# Nanobody substitutions against a YdhG-like domain-containing protein

The target was a YdhG-like domain-containing protein from Gammaproteobacteria.

Target sequence: MDFSTSDKVNDFLSDIQSISSEQFDMVIAIRDIFLKANEELVEGIKYDGLVFNVSNILVGGIYTYKEHISIEFSNGANFIDTDSVLEGSGKKRRHLKIYESDDISQKNIAYFVNQAVNN

Starting nanobody, numbered sequentially along the chain: EVQLLESGGGEVQPGGSLRLSCAASGFTLSSFVMHWYRQAPGKQREWVSTIFSDGSTRYASSVKGRFTISRDNAKNTLYLQMSSLRAEDTAVYYCAKNRTTYPYIRSAKYWGQGTLVTVKP

Predicted complex (target, then binder):
């Protein structure tokens, strides 16, 4: 099944679809948010995660843990995060944990994705 | 060097049972997410079962209730107990290991050579 022009991305998505249809649906929804936010975004696979680059700069990624999905933002420390929803203590990286589909809208993923891919 | 050596395949009648083994070396099996996959001739690779490092398990709907994944940590060996075998279970079965110790649900990056299971029509 072809979701992407990248064979590695297709393998990643097909594996998740086979193992957890719930996580697959969430990954697809989050991936669509990334891809819609910037037409120049390039998706790929790095360290077992679906990652996104703008002009060869890694801006974020999606990692599928057993009990949740982690959305990683390479420069998330610089984001506007009034409600302090982003997690992480590093100098630049921040992440969001997504446990269920409702988290996608409730944690305002599109807001943070837009900051990751357009700034 | 990571090595995965499957064994226990063979020919069986419908309704029969087989136990597959996967001897692991070069890493501690219980620290990683481990899988069984299978590939029938002319078909894409199919996920069969997963055991996570905490011992919890998952199964493809096509094998649930018939197959059991397990491991023996002292022997560093993964198992797949197969019962109520059907013709559609005929495939080469692969033992597989995730790349890291992180409990990701996705498929493996390291594979064994495979062992052939043939369920006679």
């Amino acid at each position: 099944m072809d979701f992407s022009t990248s064979d590695k991305v297709n393998d990643f998505l097909s594996d998740i679809q086979s193992i957890s249809s719930e996580q697959f649906d969430m990954v697809i929804a989050i991936r669509d948010i990334f891809l819609k936010a910037n037409e120049e975004l390039v998706e790929g696979i790095k360290y077992d995660g679906l990652v996104f680059n703008v002009s060869n700069i890694l801006v974020g990624g999606i990692y599928t843990y057993k009990e949740h999905i982690s959305i990683e933002f390479s420069n998330g420390a610089n984001f506007i995060d009034t409600d302090s929803v982003l997690e992480g203590s590093g100098k630049k990286r921040r992440h969001l944990k997504i446990y269920e589909s409702d988290d996608i809208s409730q944690k305002n993923i599109a807001y943070f994705v837009n900051q990751a891919v357009n700034n | 060097e990571v090595q995965l050596l499957e064994s226990g395949g063979g020919e069986v009648q419908p309704g029969g049972s087989l136990r597959l083994s996967c001897a692991a070396s070069g890493f501690t099996l219980s620290s990683f997410v481990m899988h069984w996959y299978r590939q029938a001739p002319g078909k894409q690779r199919e996920w069969v079962s997963t055991i996570f490092s905490d011992g919890s398990t998952r199964y493809a709907s096509s094998v649930k209730g018939r197959f059991t994944i397990s491991r023996d940590n002292a022997k560093n060996t993964l198992y797949l107990q197969m019962s109520s075998l059907r013709a559609e279970d005929t495939a080469v079965y692969y033992c597989a290991k995730n790349r890291t110790t992180y409990p990701y649900i996705r498929s493996a990056k390291y594979w064994g050579q495979g062992t052939l299971v043939t369920v006679k029509p």

All structures and binding outcomes here were computed, and none was measured.

## Round 1: p.Tyr102Met

The short version for p.Tyr102Met was likely better binding, and it was kept. Tyr102, in the binder's CDR3 loop, had made no consistent contact, whereas methionine packed against target Tyr65. The flexible, nonpolar chain probably reached that ring more easily.

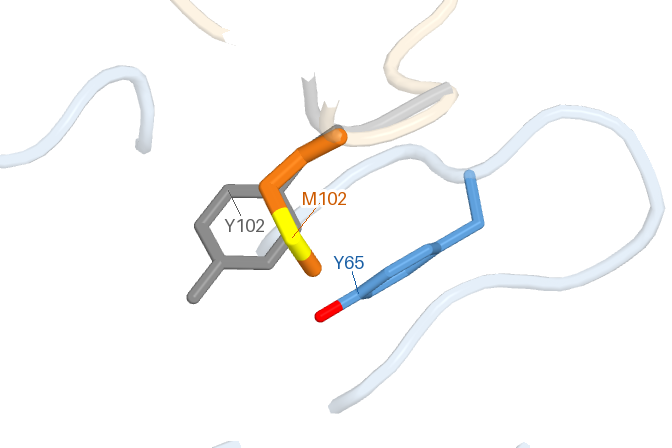
Binder p.Tyr102Met beside target Tyr65, with the old side chain gray, the new one orange and the target blue. In every panel, a dashed line is a polar contact in that particular model; a bond that most other predictions lack is treated as absent in the text.

## Round 2: p.Asp54Trp and p.Ile105Thr

Predicted engagement of the target waned sharply with p.Asp54Trp and p.Ile105Thr, and both were dropped. In CDR2, Asp54 had formed a salt bridge with target Lys66. In CDR3, Ile105 had packed against target Ile16, Ile19 and Thr64, pairing backbones with the last. The variant could not be placed reliably, and the effects of losing the charge and the hydrophobic bulk were inseparable.

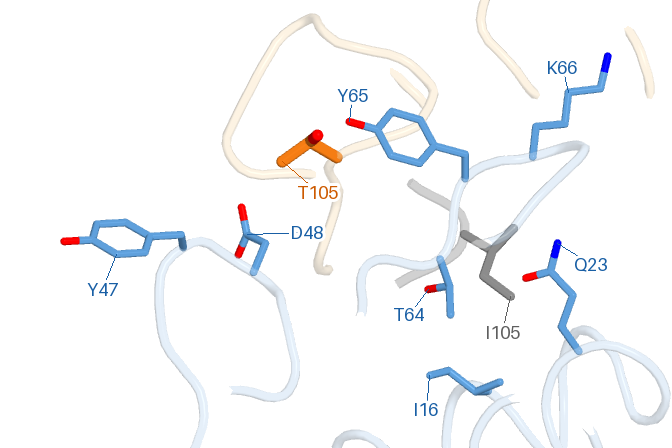
Binder p.Ile105Thr overlaid on the earlier pose, near target Ile16, Gln23 and Thr64.

## Round 3: p.Ile105Gln

If tested, p.Ile105Gln would be expected to fall far behind the best design so far. No dependable pose emerged, and it was discarded. Glutamine could in principle have kept the backbone hydrogen bond, so the likelier problem was a polar amide beside target Ile16 and Ile19.

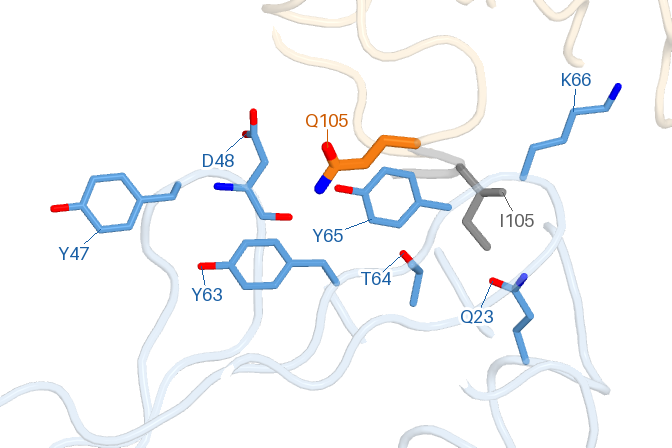
Binder p.Ile105Gln overlaid on the earlier pose, near target Gln23, Tyr63 and Thr64.

## Round 4: p.Ser107Glu

For p.Ser107Glu, the prediction was much worse binding, so serine stayed. This CDR3 residue had hydrogen-bonded to target Asp48. The glutamate variant had no convincing pose, plausibly because it brought a longer, negatively charged side chain up against another acid.

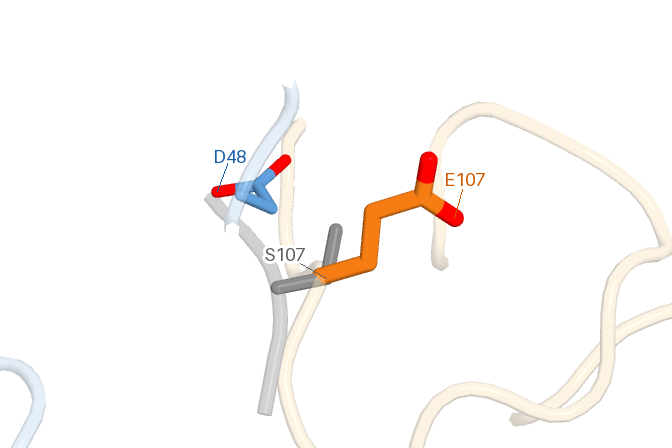
Binder p.Ser107Glu with target Asp48.

## Round 5: p.Arg58Val and p.Arg106Ser

Modelled engagement intensified with p.Arg58Val and p.Arg106Ser, and both were carried forward. In CDR2, Arg58 had hydrogen-bonded to the backbone of target Lys66, while valine only grazed target Ile19.

In CDR3, Arg106 had lain against target Phe12 and formed a salt bridge with Asp15. Serine instead packed against target Phe12 and Ile16 and hydrogen-bonded to the Phe12 backbone, while its own backbone bonded to target Thr64. Binder Ile105 lost touch with Ile16. A smaller residue may have fitted better at 106, but neither substitution could be credited alone.

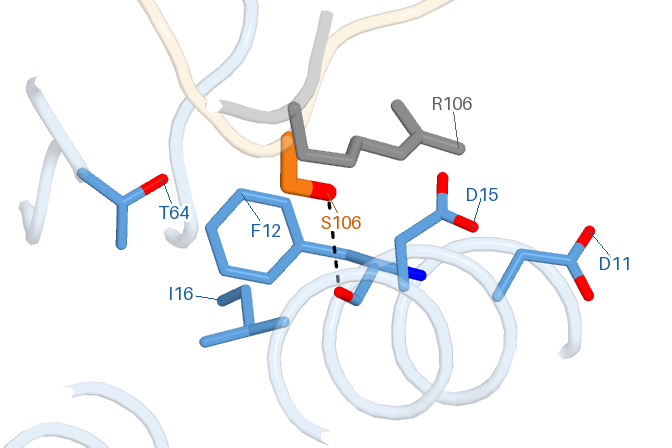
Binder p.Arg106Ser among target Phe12, Asp15, Ile16 and Thr64.

## Round 6: p.Tyr104His

The p.Tyr104His variant was predicted to come out behind the best design so far and was set aside. In CDR3, Tyr104 had rested against target Asp48, Tyr63 and Tyr65. Histidine added a hydrogen bond to Tyr65 but lost Tyr63, and binder Ser107 stopped packing against Asp48. The smaller ring apparently could not span the patch.

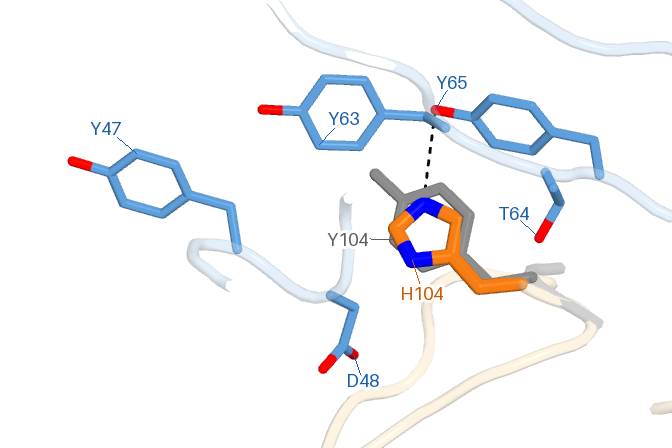
Binder p.Tyr104His with target Asp48, Tyr63 and Tyr65.

## Round 7: p.Ile105Gln

On the updated background, p.Ile105Gln again meant likely much worse binding and was rejected. Isoleucine had here contacted target Ile19, Gln23, Tyr65 and Lys66, retaining its backbone bond to Thr64. Glutamine again left the complex uncertain, consistent with a need for a nonpolar side chain.

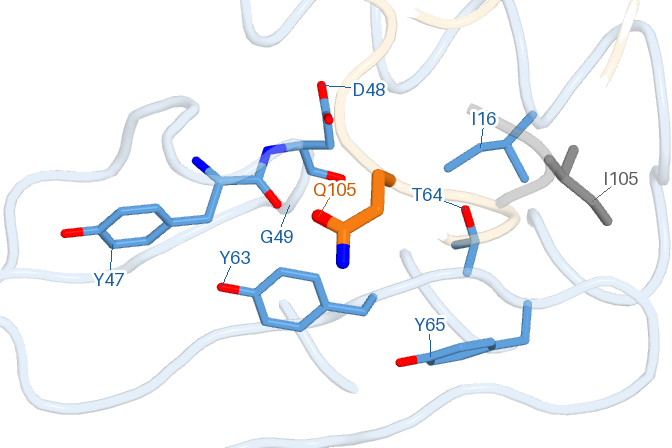
Binder p.Ile105Gln overlaid on the earlier pose, near target Ile16, Thr64 and Tyr65.

## Round 8: p.Ser106Ala

Predicted engagement strengthened with p.Ser106Ala, which was adopted. Alanine kept the packing against target Phe12 and Ile16, although the hydrogen bonds to Phe12 and Thr64 were absent from this model. A methyl group probably suited those hydrophobic helix residues better than a hydroxyl, which is costly to remove from water.

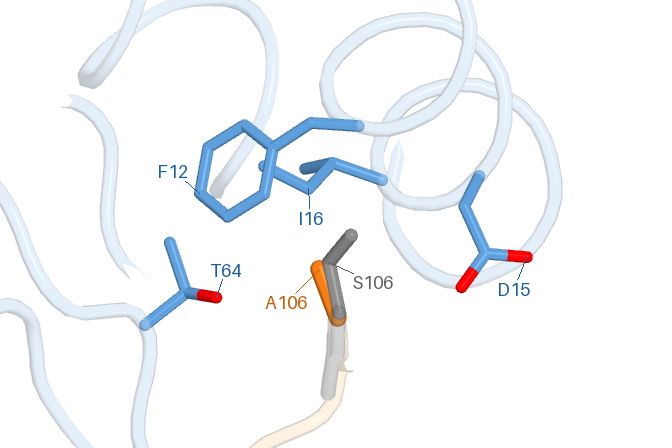
Binder p.Ser106Ala with target Phe12, Asp15, Ile16 and Thr64.

## Round 9: p.Phe52Arg

In a test, p.Phe52Arg would be expected to trail the best design so far by a wide margin, so phenylalanine remained. This CDR2 ring had lain against target Lys66. Arginine gave no trustworthy pose, perhaps because it replaced an aromatic surface with a positive charge beside the lysine.

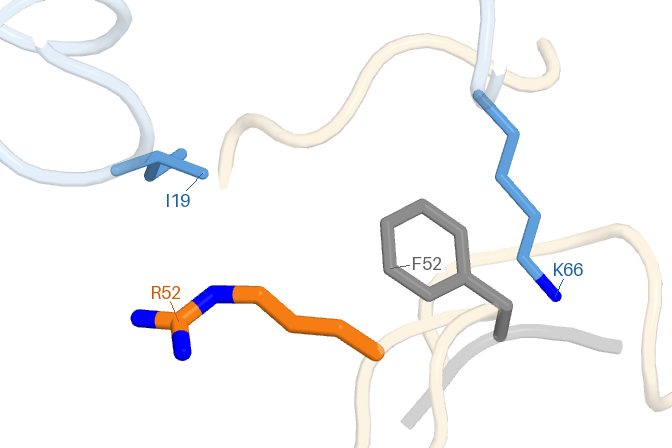
Binder p.Phe52Arg with target Ile19 and Lys66.

## Round 10: p.Arg99Gln

The short version for p.Arg99Gln was likely much worse binding, and it was dropped. In CDR3, Arg99 had formed a salt bridge with target Asp48, whereas the shorter, neutral glutamine found no lasting partner. Binder Ile105 gained contact with target Ile19 and Lys66, but this apparently could not replace the charge pair.

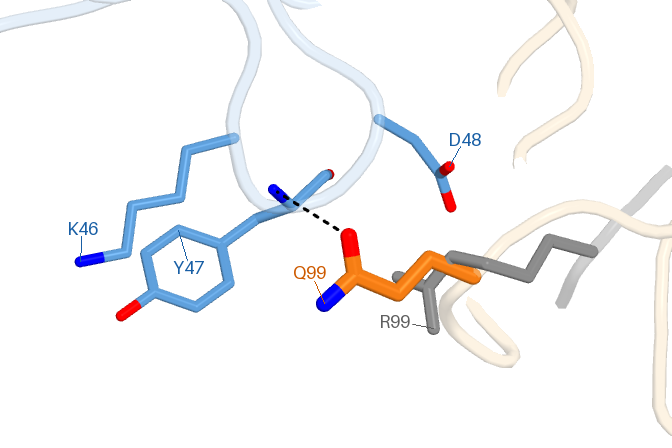
Binder p.Arg99Gln with target Lys46, Tyr47 and Asp48.

## Round 11: p.Ser56Trp and p.Ala106Phe

Computed engagement fell steeply with p.Ser56Trp and p.Ala106Phe, and neither was kept. In CDR2, Ser56 had hydrogen-bonded to target Lys66, while binder Ala106 had nestled against target Phe12 and Ile16. The variant could not be positioned with confidence. Either large ring might have crowded the interface.

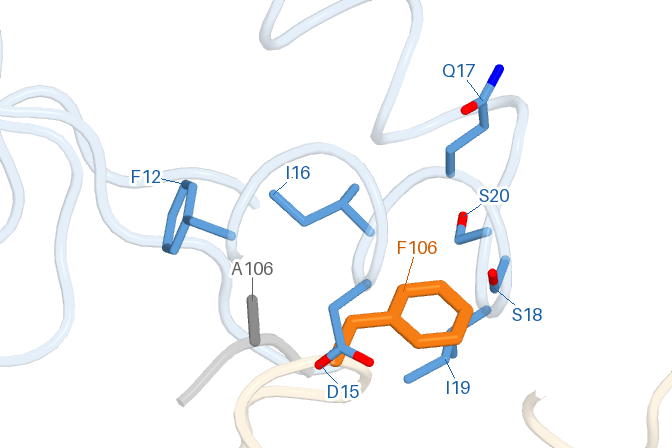
Binder p.Ala106Phe overlaid on the earlier pose, near target Phe12, Asp15, Ile16 and Ile19.

## Round 12: p.Phe52Asp and p.Ile105His

Together, p.Phe52Asp and p.Ile105His were predicted to finish far behind the best design so far and were discarded. Binder Phe52 had contacted target Lys66, and binder Ile105 had contacted target Gln23 and Thr64. No reliable pose remained. Both substitutions replaced hydrophobic side chains with more polar ones, and either could have been responsible.

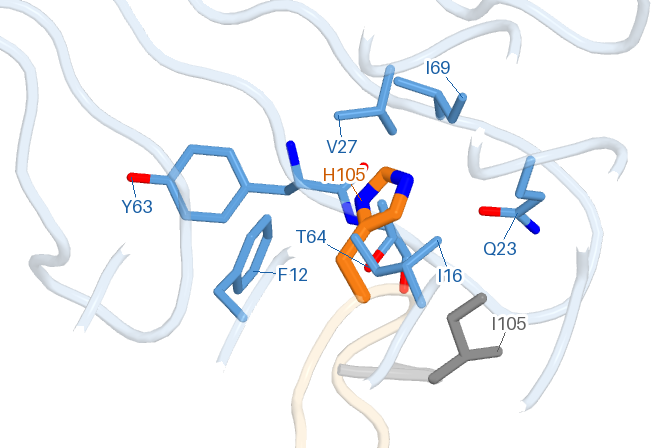
Binder p.Ile105His overlaid on the earlier pose, near target Ile16, Gln23 and Thr64.

## Round 13: p.Ala106Asn

For p.Ala106Asn, the outlook was likely worse binding, so alanine stayed. Asparagine hydrogen-bonded to the backbone of target Phe12 but lost target Ile16. Despite some new packing elsewhere, binder Ser107 lost its hydrogen bond to target Asp48, and binder Lys109 its salt bridge to target Asp15. Compact, nonpolar packing again seemed preferable at 106.

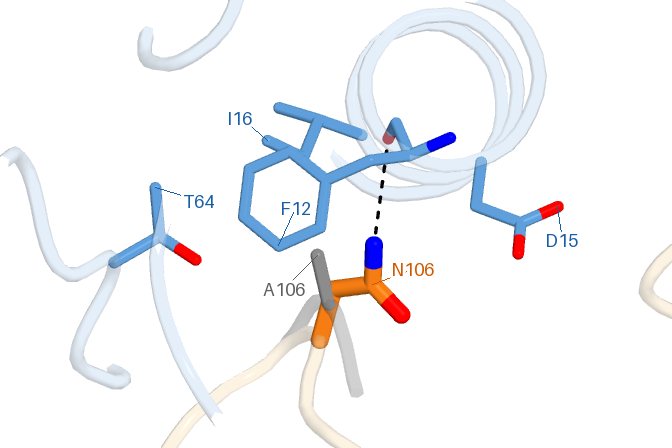
Binder p.Ala106Asn with target Phe12, Asp15, Ile16 and Thr64.

## Round 14: p.Tyr104His

With Ala106 now in the binder, predicted engagement waned sharply for p.Tyr104His, and tyrosine was retained. Histidine again lost target Tyr63, this time hydrogen-bonding to the backbone of target Asp48. Binder Arg99 lost its salt bridge to Asp48, and binder Pro103 its backbone bond to target Lys66. That wider disturbance may explain the larger penalty.

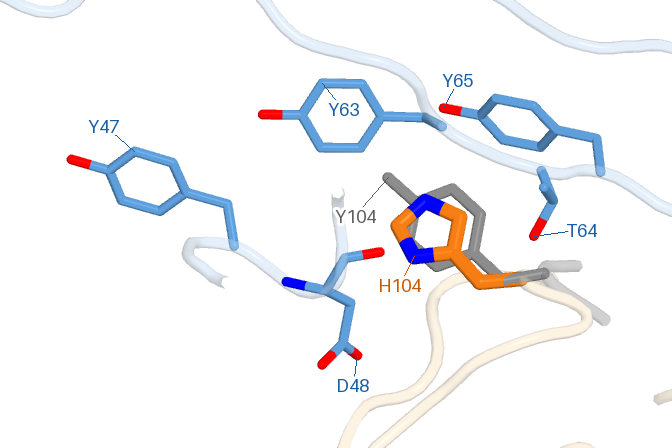
Binder p.Tyr104His among target Tyr47, Asp48, Tyr63 and Tyr65.

## Round 15: p.Ser107Gly

If tested, p.Ser107Gly would be expected to come out ahead of the best design so far, and it was carried forward. Glycine gave up serine's hydrogen bond to target Asp48 and only brushed Phe12, Tyr47 and Asp48. Meanwhile, binder Tyr37, Arg99 and Ile105 gained packing against target Asp15, Tyr47 and Ile19, respectively. Removing the side chain may have let neighbouring residues settle closer.

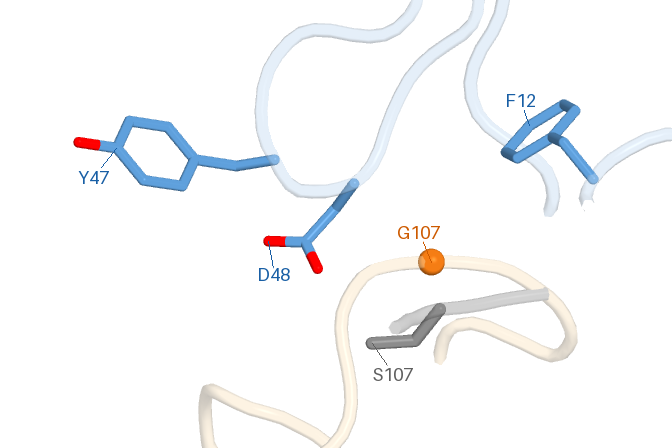
Binder p.Ser107Gly with target Phe12, Tyr47 and Asp48.

## Round 16: p.Asp54Arg

In brief, p.Asp54Arg meant likely much worse binding and was rejected. The salt bridge to target Lys66 disappeared, and arginine made no stable contact. Other contacts went too, including the backbone hydrogen bond from binder Ala106 to target Thor64, which had reappeared in the best design so far. Charge reversal beside the lysine was the probable cause.

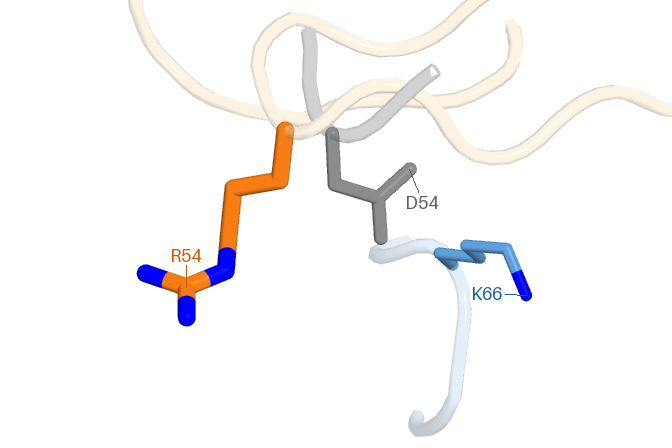
Binder p.Asp54Arg with target Lys66.

## Round 17: p.Asp54Glu and p.Tyr104Thr

Modelled engagement weakened greatly with p.Asp54Glu and p.Tyr104Thr, and both were dropped. Glutamate preserved the salt bridge to target Lys66. Threonine touched target Thr64 and Tyr65 but lost Asp48 and Tyr63, and the backbones of binder Ala106 and Ala108 lost their bonds to target Thr64 and Asp48, respectively. The contacts pointed toward the missing ring, although its effect was not isolated.

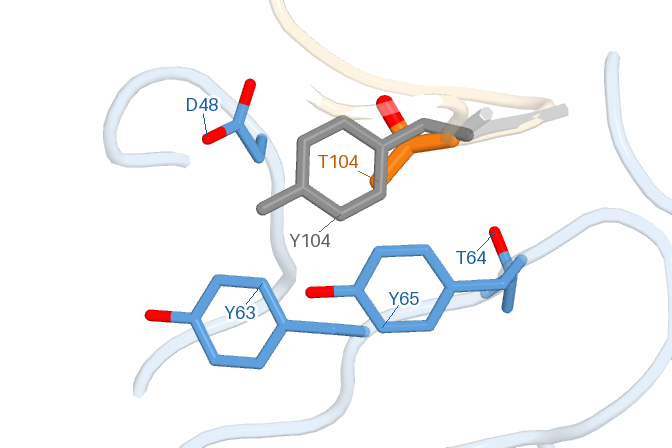
Binder p.Tyr104Thr with target Asp48, Tyr63, Thr64 and Tyr65.

## Round 18: p.Tyr104Val and p.Ala108Asn

The pair p.Tyr104Val and p.Ala108Asn was predicted to land far behind the best design so far and was not kept. Valine exchanged contact with target Tyr63 for Thr64. Asparagine, in CDR3, retained alanine's packing and backbone pairing with target Tyr47 but lost the bond to Asp48. The binder's Arg99 salt bridge and Pro103 backbone bond also vanished, echoing round 14, though either substitution could have contributed.

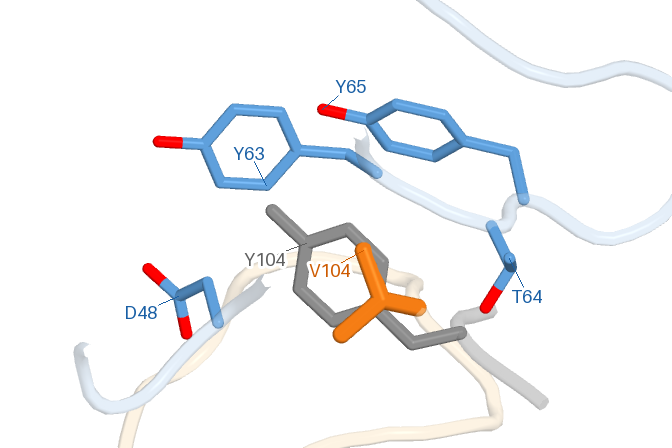
Binder p.Tyr104Val with target Asp48, Tyr63, Thr64 and Tyr65.

## The design with p.Arg58Val, p.Tyr102Met, p.Arg106Ala and p.Ser107Gly

The best design overall was the round 15 variant. Its predicted binding was far better than that of the starting nanobody, and its interface was modelled with confidence.

Final sequence: EVQLLESGGGEVQPGGSLRLSCAASGFTLSSFVMHWYRQAPGKQREWVSTIFSDGSTVYASSVKGRFTISRDNAKNTLYLQMSSLRAEDTAVYYCAKNRTTMPYIAGAKYWGQGTLVTVKP

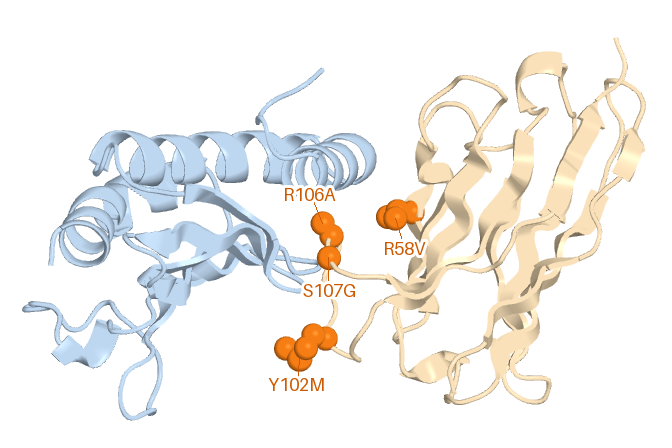
The whole final complex, with the target pale blue, the binder pale orange and side chains that differ from the start as orange spheres.

## What this target wants from a binder

The predictions favored a CDR3 that bridged the target's helical surface and its Tyr63 to Lys66 segment, with backbone hydrogen bonds from binder Pro103, Ile105, Ala106 and Ala108. On the binder, they preferred methionine at 102 against target Tyr65, tyrosine at 104 to reach target Tyr63, and hydrophobic isoleucine at 105. Small residues did best just beyond, with alanine at 106 against target Phe12 and Ile16, and glycine at 107.

They also favored complementary charges: binder Arg99 opposite target Asp48, and an acid at binder position 54 opposite target Lys66, flanked by the binder's aromatic Phe52 and hydrogen-bonding Ser56. Binder Lys109 and framework Tyr37 met target Asp15, and framework Trp47 covered target Ser18 and Ile19, but these binder positions were never varied.

The models argued against positive charge at binder positions 52 and 54, loss of the charge at 99, smaller residues at 104, polar residues at 105, larger or polar residues at 106, and glutamate at 107. A new hydrogen bond at 104 or 106 did not make up for lost packing.